# Fitting a helical minibinder to a MIP18 family-like domain

The target is a MIP18 family-like domain-containing protein from Bacilli. Its site comprises an acidic loop, a proline-rich stretch, and a largely hydrophobic patch toward the C-terminus.

Target sequence: MDLTRMREAKDLSPLEEALVERLTTVIDPELGIDLVNLGLIYRADLTQEGVLKVLMTLTTPMCPLADVLIEDLNLAFEDLEEVKEVEVTLTFDPPWTLDKLSRYAKIALGVF

Starting binder, 72 residues: GPDEEEERRLERIFEGILDYLFEKYADDYEGFLRAASNILESLYRSGDRKAFRIFYRLAFFYNVKFQERLRQ

This is the structural model for those sequences.
Amino acid sequence: MDLTRMREAKDLSPLEEALVERLTTVIDPELGIDLVNLGLIYRADLTQEGVLKVLMTLTTPMCPLADVLIEDLNLAFEDLEEVKEVEVTLTFDPPWTLDKLSRYAKIALGVF
Amino acid sequence: GPDEEEERRLERIFEGILDYLFEKYADDYEGFLRAASNILESLYRSGDRKAFRIFYRLAFFYNVKFQERLRQ
């Protein structure tokens, strides 16, 4: 599931909707905006074995918040039976750009 | 209050640092990001959560500004 424009995604299954909802609970503690609205989640794919593979980036590469966010991602799925494990891969290719921000995030951060 | 005055002082200092990096690395975006990341890590390891938060937010906006410059 390609999440770079996830808030525009349509026809999600109930499981996919649950995955999006859980991803949206993870907040960048310094910006106060969730990772989905910040455009930090590039992909999320659930395998048949129940491994949720998350490809994510950061607004600043090598940021020390990476470990905090990865831990919060693991916690966000603890109660969802379909997800047995969360596997986060951090990438900076492509680098995060301001166009990844949702309209809500742009308004909240004062970026027009 | 004393906390608000400290925050304003930190903002001025950090803006000065980021202005310097913004110009120093004008042709080296990866260099800018690396320099900002090194400062973030140093602040994080210091345990000064207020300084870390202030720099993180400012670095975010300087990154946006840098990207806008790259588009020109």

Every structure, gain, loss and tie described here is a computational estimate, not a measurement. Each round mutates the baseline, the best design so far. Mutations are always in the binder, whose helices 2 and 3 face the target.

## Along the two contact helices

Do R53H, R57V, F61K and Q67L, all in helix 3, strengthen binding? No, predicted binding gets weaker. H53 gains a hydrogen bond to target E30, but V57 loses the bond to that residue's backbone, and K61 gives up phenylalanine's packing against target L109 and V111. L67 rests against target W96 but cannot reproduce glutamine's hydrogen bonds to the W96 and L98 backbone. The losses seem to outweigh the gain.

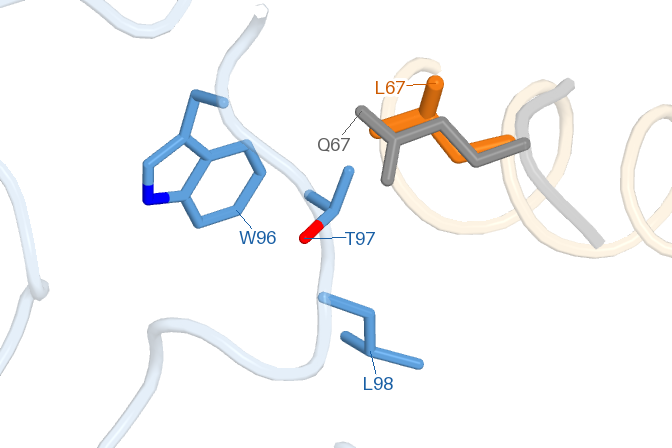
Q67L beside target W96, T97 and L98, with the old side chain gray, the new one orange and target residues blue. In every panel, a dashed line is a polar contact in that particular model; the description keeps to bonds found in a majority of the models.

Does the R53H, Y56M variant hold on as well as before? No, it is predicted to hold far less well, and no reliable complex emerges. Binder Y56 normally hydrogen-bonds to target D28 and nestles among E30, L31, C63 and L65. Methionine has neither ring nor hydroxyl, making it the likelier culprit.

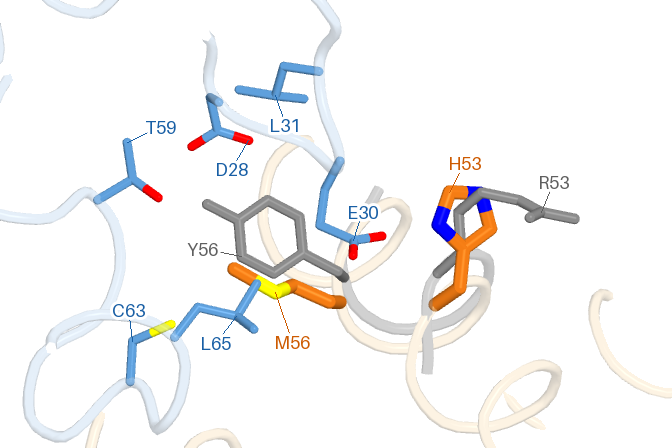
Y56M and R53H near target D28, E30, L31 and L65.

Is Q67V with R71V better, worse or a tie? Far worse in the prediction, with no dependable placement. Valine can supply neither Q67's backbone hydrogen bonds nor R71's salt bridge to target D99, so the end of helix 3 presumably loses its polar anchors.

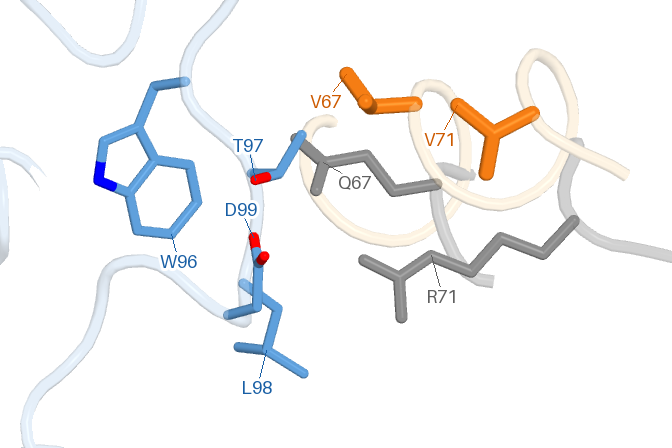
Q67V and R71V near target W96, L98 and D99.

Should you expect L33A, L40Y, E41Q and R53K to boost binding? No, expect a steep decline, with the binder's position left uncertain. Binder L33, L40 and R53 lie against target P61, T60 and E30 respectively, while E41 grazes P64. Lost packing at 33 or crowding at 40 could be responsible.

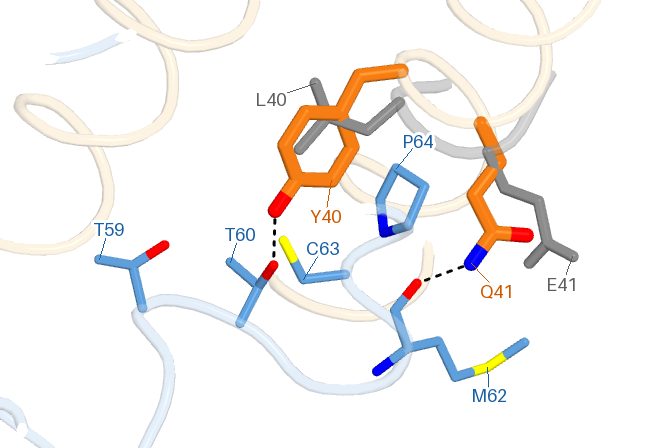
L40Y and E41Q near target T60, M62 and P64.

Before ordering E41N with R57I, should you worry that they hurt binding? No, they are predicted to help, and they enter the baseline. N41 hydrogen-bonds to the backbone of target M62 and sits against P64, which glutamate only grazed. That snug, neutral amide may outweigh I57's lost bond to the E30 backbone and the disappearance of binder R49's salt bridge to E30.

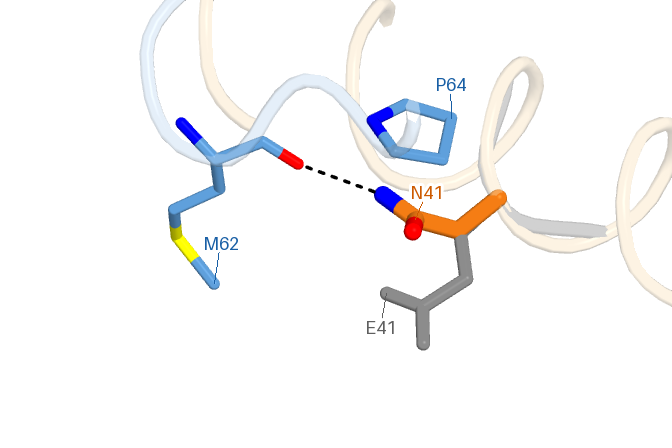
E41N beside target M62 and P64.

What do R53I and R71Y do to complex formation? It is predicted to be strongly disfavoured. I53 only brushes target E30, and Y71 forfeits the D99 salt bridge without finding another partner. Both remove a positive charge facing an acidic residue, a plausible cost.

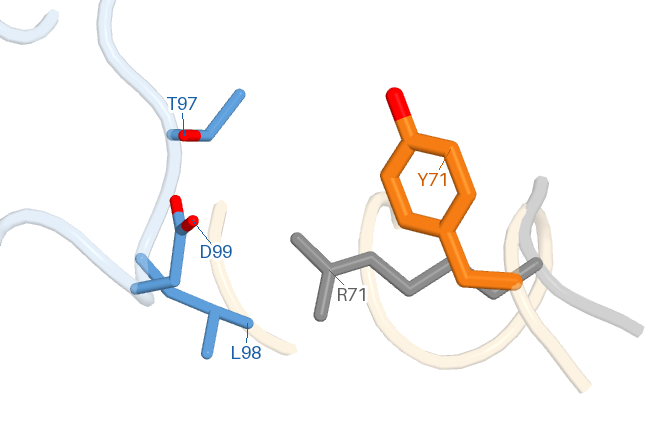
R71Y near target T97, L98 and D99.

Does F60Y strengthen binding? No, predicted binding gets much weaker, and no convincing complex forms. Binder F60 sits among target L31, T59, W96 and L109. Tyrosine adds only a hydroxyl, so this largely nonpolar pocket probably lacks the room or a hydrogen-bond partner for it.

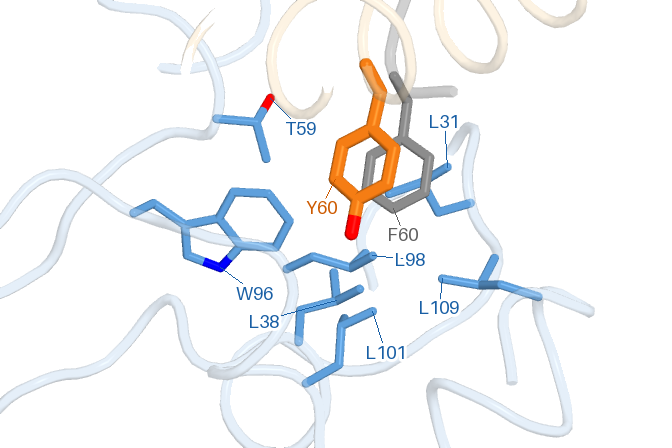
F60Y among target L31, T59, W96 and L109.

Does the G31A, R34E variant still hold onto the target? Yes, about as well by prediction, and the baseline stays. Neither helix 2 position has a lasting target contact before or after, which may be why even a charge reversal is tolerated.

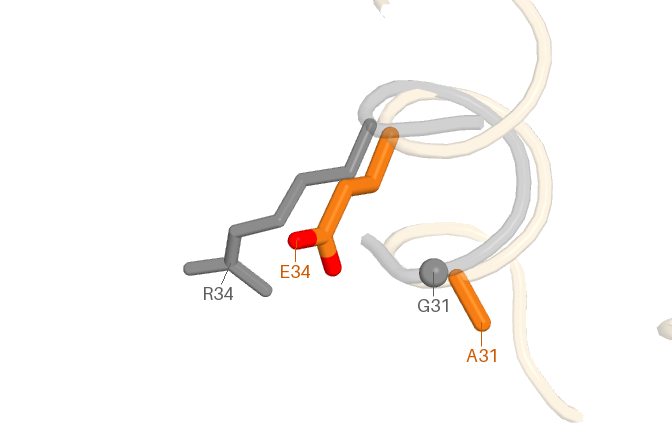
R34E and G31A, with no target residue close enough to draw.

How does R49K with F61R rank: better, worse or a tie? Better, the prediction says, and both are kept. Position 49 has no stable contact either way, and R61 merely skims target L109 and V111, where phenylalanine packed. Meanwhile, binder S37 gains a hydrogen bond to target T60 as L40 loses touch with it. The mutated residues' own contacts do not explain the gain.

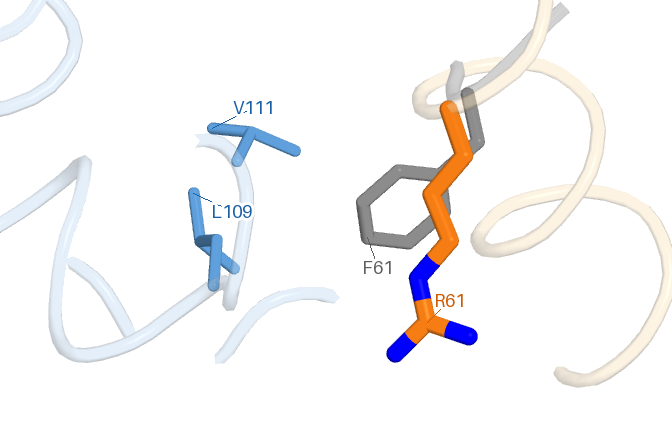
F61R near target L109 and V111.

## The proline-rich stretch and its flanks

Should you expect a boost from L33E with N63D? No, expect a sharp decline, with no trustworthy arrangement. Binder L33 lightly touches target T59 through P61, and N63 hydrogen-bonds to the T59 backbone. Aspartate cannot donate a hydrogen bond as asparagine can, and both new negative charges may be costly to bury.

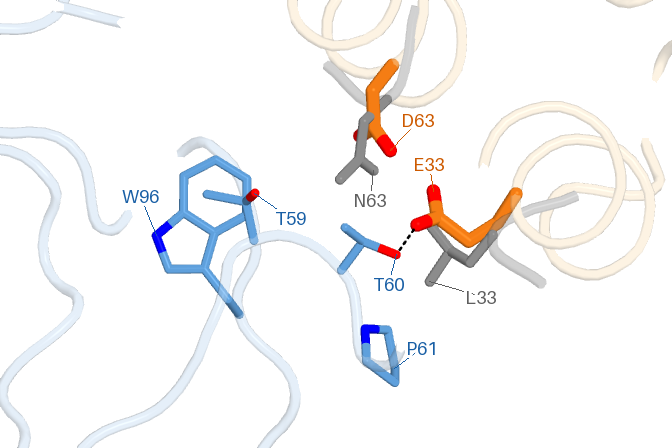
L33E and N63D near target T59, T60 and P61.

Would ordering S37A with F52A hurt binding? Yes, predicted binding suffers badly. A37 loses the hydrogen bond to target T60, and A52 no longer reaches E30, P64 or L65, which the phenyl ring covered. A new bond from binder Y44 to E30 apparently cannot compensate.

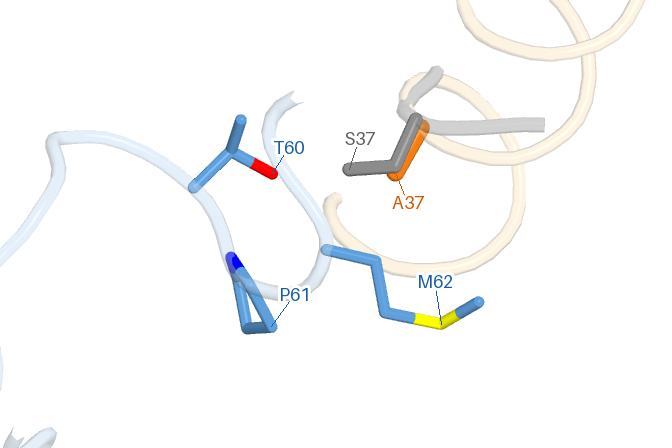
S37A beside target T60, P61 and M62.

How do I57N and Q67N affect complex formation? It is predicted to be heavily disfavoured, with no settled pose. Binder I57 only brushes target E30 and L31, so suspicion falls on N67, whose shorter side chain may leave its amide out of reach of the W96 and L98 backbone.

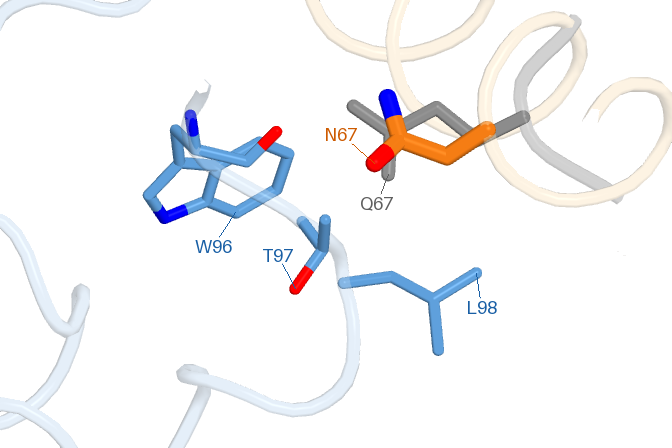
Q67N near target W96, T97 and L98.

Do S37V and V64A strengthen binding? No, predicted binding is far weaker. V37 trades its hydrogen bond for nonpolar contact with target T60 and M62. A64 keeps target L98 but loses V111, and binder R71 slips off L98. Both hydroxyl-free replacements at 37 have fared poorly, though neither was tested alone.

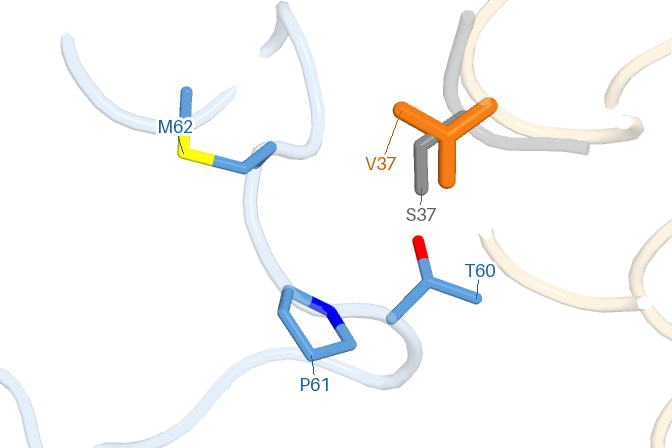
S37V beside target T60, P61 and M62.

Does Q67V alone hold on as well as the baseline? No, its predicted hold is far poorer, without a credible complex. This isolates position 67: even with R71 present, valine cannot replace glutamine, most likely because the hydrogen bonds to the target backbone vanish.

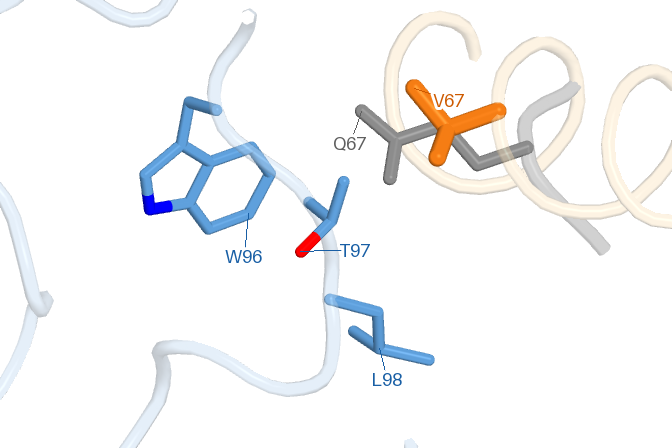
Q67V near target W96, T97 and L98.

Would you call L40A better, worse or a tie? It is predicted to be better, and joins the baseline. Alanine contacts target P64 just as leucine did, so the contacts offer no explanation. Perhaps a smaller side chain lets helix 2 settle more comfortably.

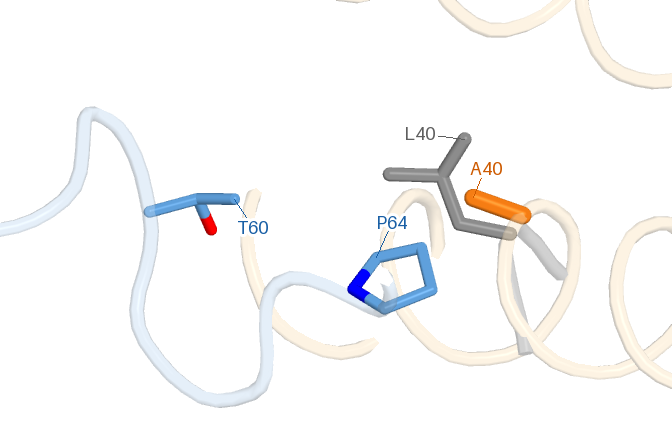
L40A near target T60 and P64.

## The outer loops and the rim

Should you expect Y56R with I57Y to improve binding? No, expect a large drop, with no well-defined complex. Arginine might seem suited to target D28 and E30, but Y56's ring also lies against nonpolar L31 and L65. Losing that fit is a likely cause, although bulky Y57 may contribute.

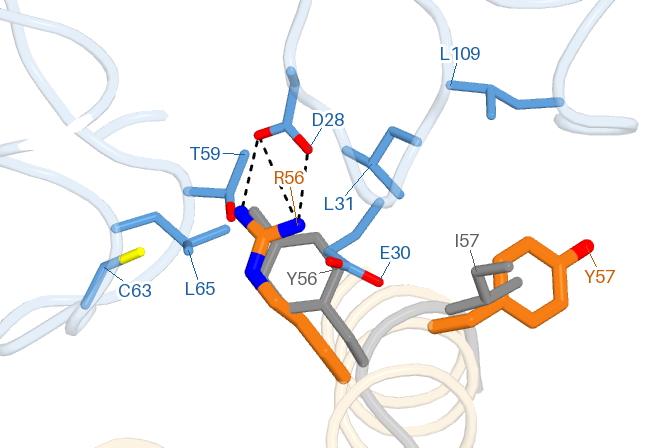
Y56R and I57Y near target D28, E30, L31 and L65.

Is binding at risk if you order R34L, A36S, K50M and R69Y? No, the set is predicted to help, and all four carry forward. L34 now lightly touches target M62, while the others still make no persistent target contact. So faint a change leaves the gain largely unexplained.

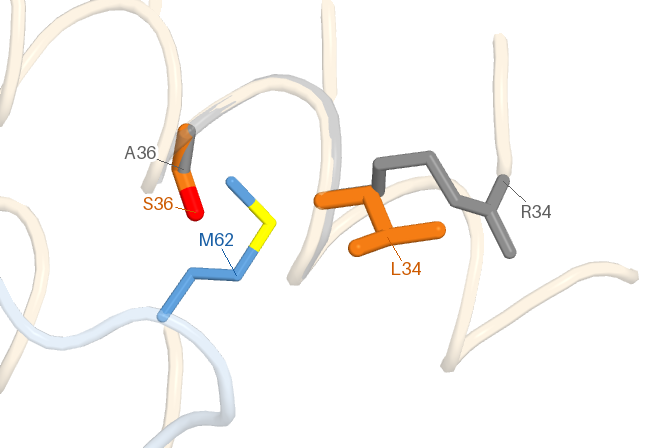
R34L and A36S near target M62.

What happens to complex formation with N38Q and Q67Y? It is predicted to be strongly disfavoured. Q38 leans more firmly on target M62, and Y67 keeps contact with T97 and L98 while hydrogen-bonding to D99. Yet the W96 and L98 backbone bonds disappear, and binder R71 leaves L98. The new contacts appear to be poor substitutes.

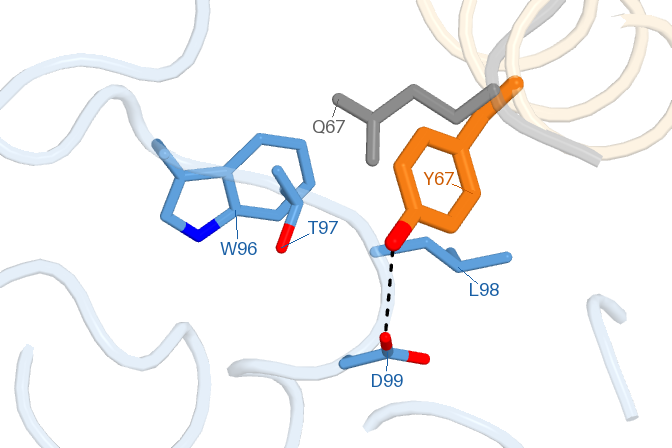
Q67Y near target W96, T97, L98 and D99.

Do E11A and A59M strengthen binding? No, predicted binding stays about the same, and neither is kept. These positions, in helices 1 and 3, do not engage the target before or after.

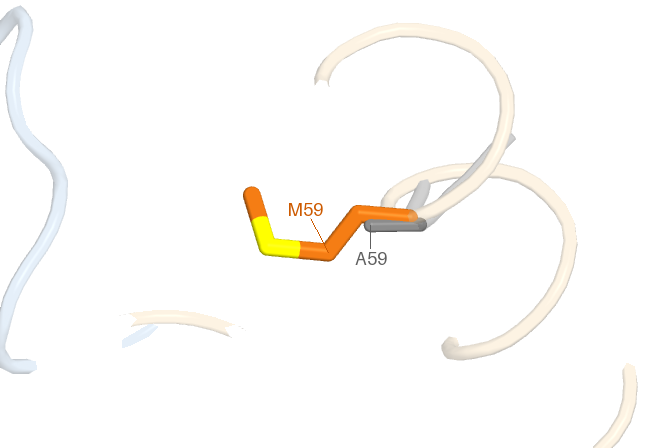
A59M, with no target residue close enough to draw.

## What this target wants

The best design carries R34L, A36S, L40A, E41N, R49K, K50M, R57I, F61R and R69Y. It is predicted to bind far better than the start, with a confidently modelled interface.

Final sequence: GPDEEEERRLERIFEGILDYLFEKYADDYEGFLLASSNIANSLYRSGDKMAFRIFYILAFRYNVKFQEYLRQ

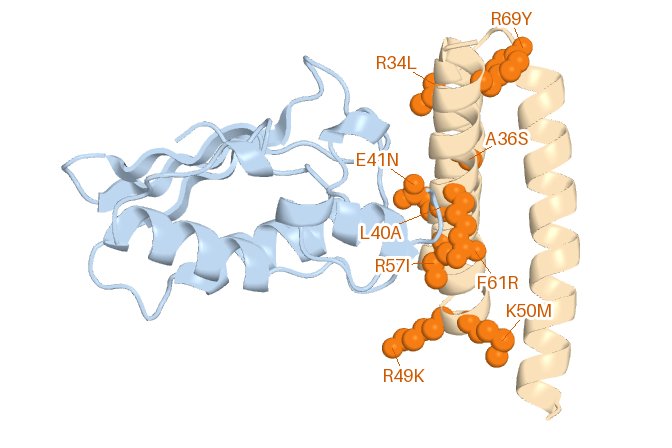
The final complex, with the target pale blue, the binder pale orange and side chains changed from the start as orange spheres.

The predictions favour an aromatic core on binder helix 3: F60 in the nonpolar pocket, Y56 bridging target D28 and its hydrophobic neighbours, and F52 against P64 and L65. Around it, they favour neutral polar side chains that reach the target backbone: Q67 above all, with N63, S37 and N41. Small alanine suits binder position 40, and R61 ends up hydrogen-bonded to the backbone of target L109. Keeping L33, V64, R53 and R71 also looks prudent, though their evidence comes from combined mutations.

The predictions argue against adding a hydroxyl at binder position 60, replacing Q67 or Y56, and placing acidic side chains against target T59 through P61. Extra contacts do not appear to make up for losing Q67's hydrogen bonds to the target backbone.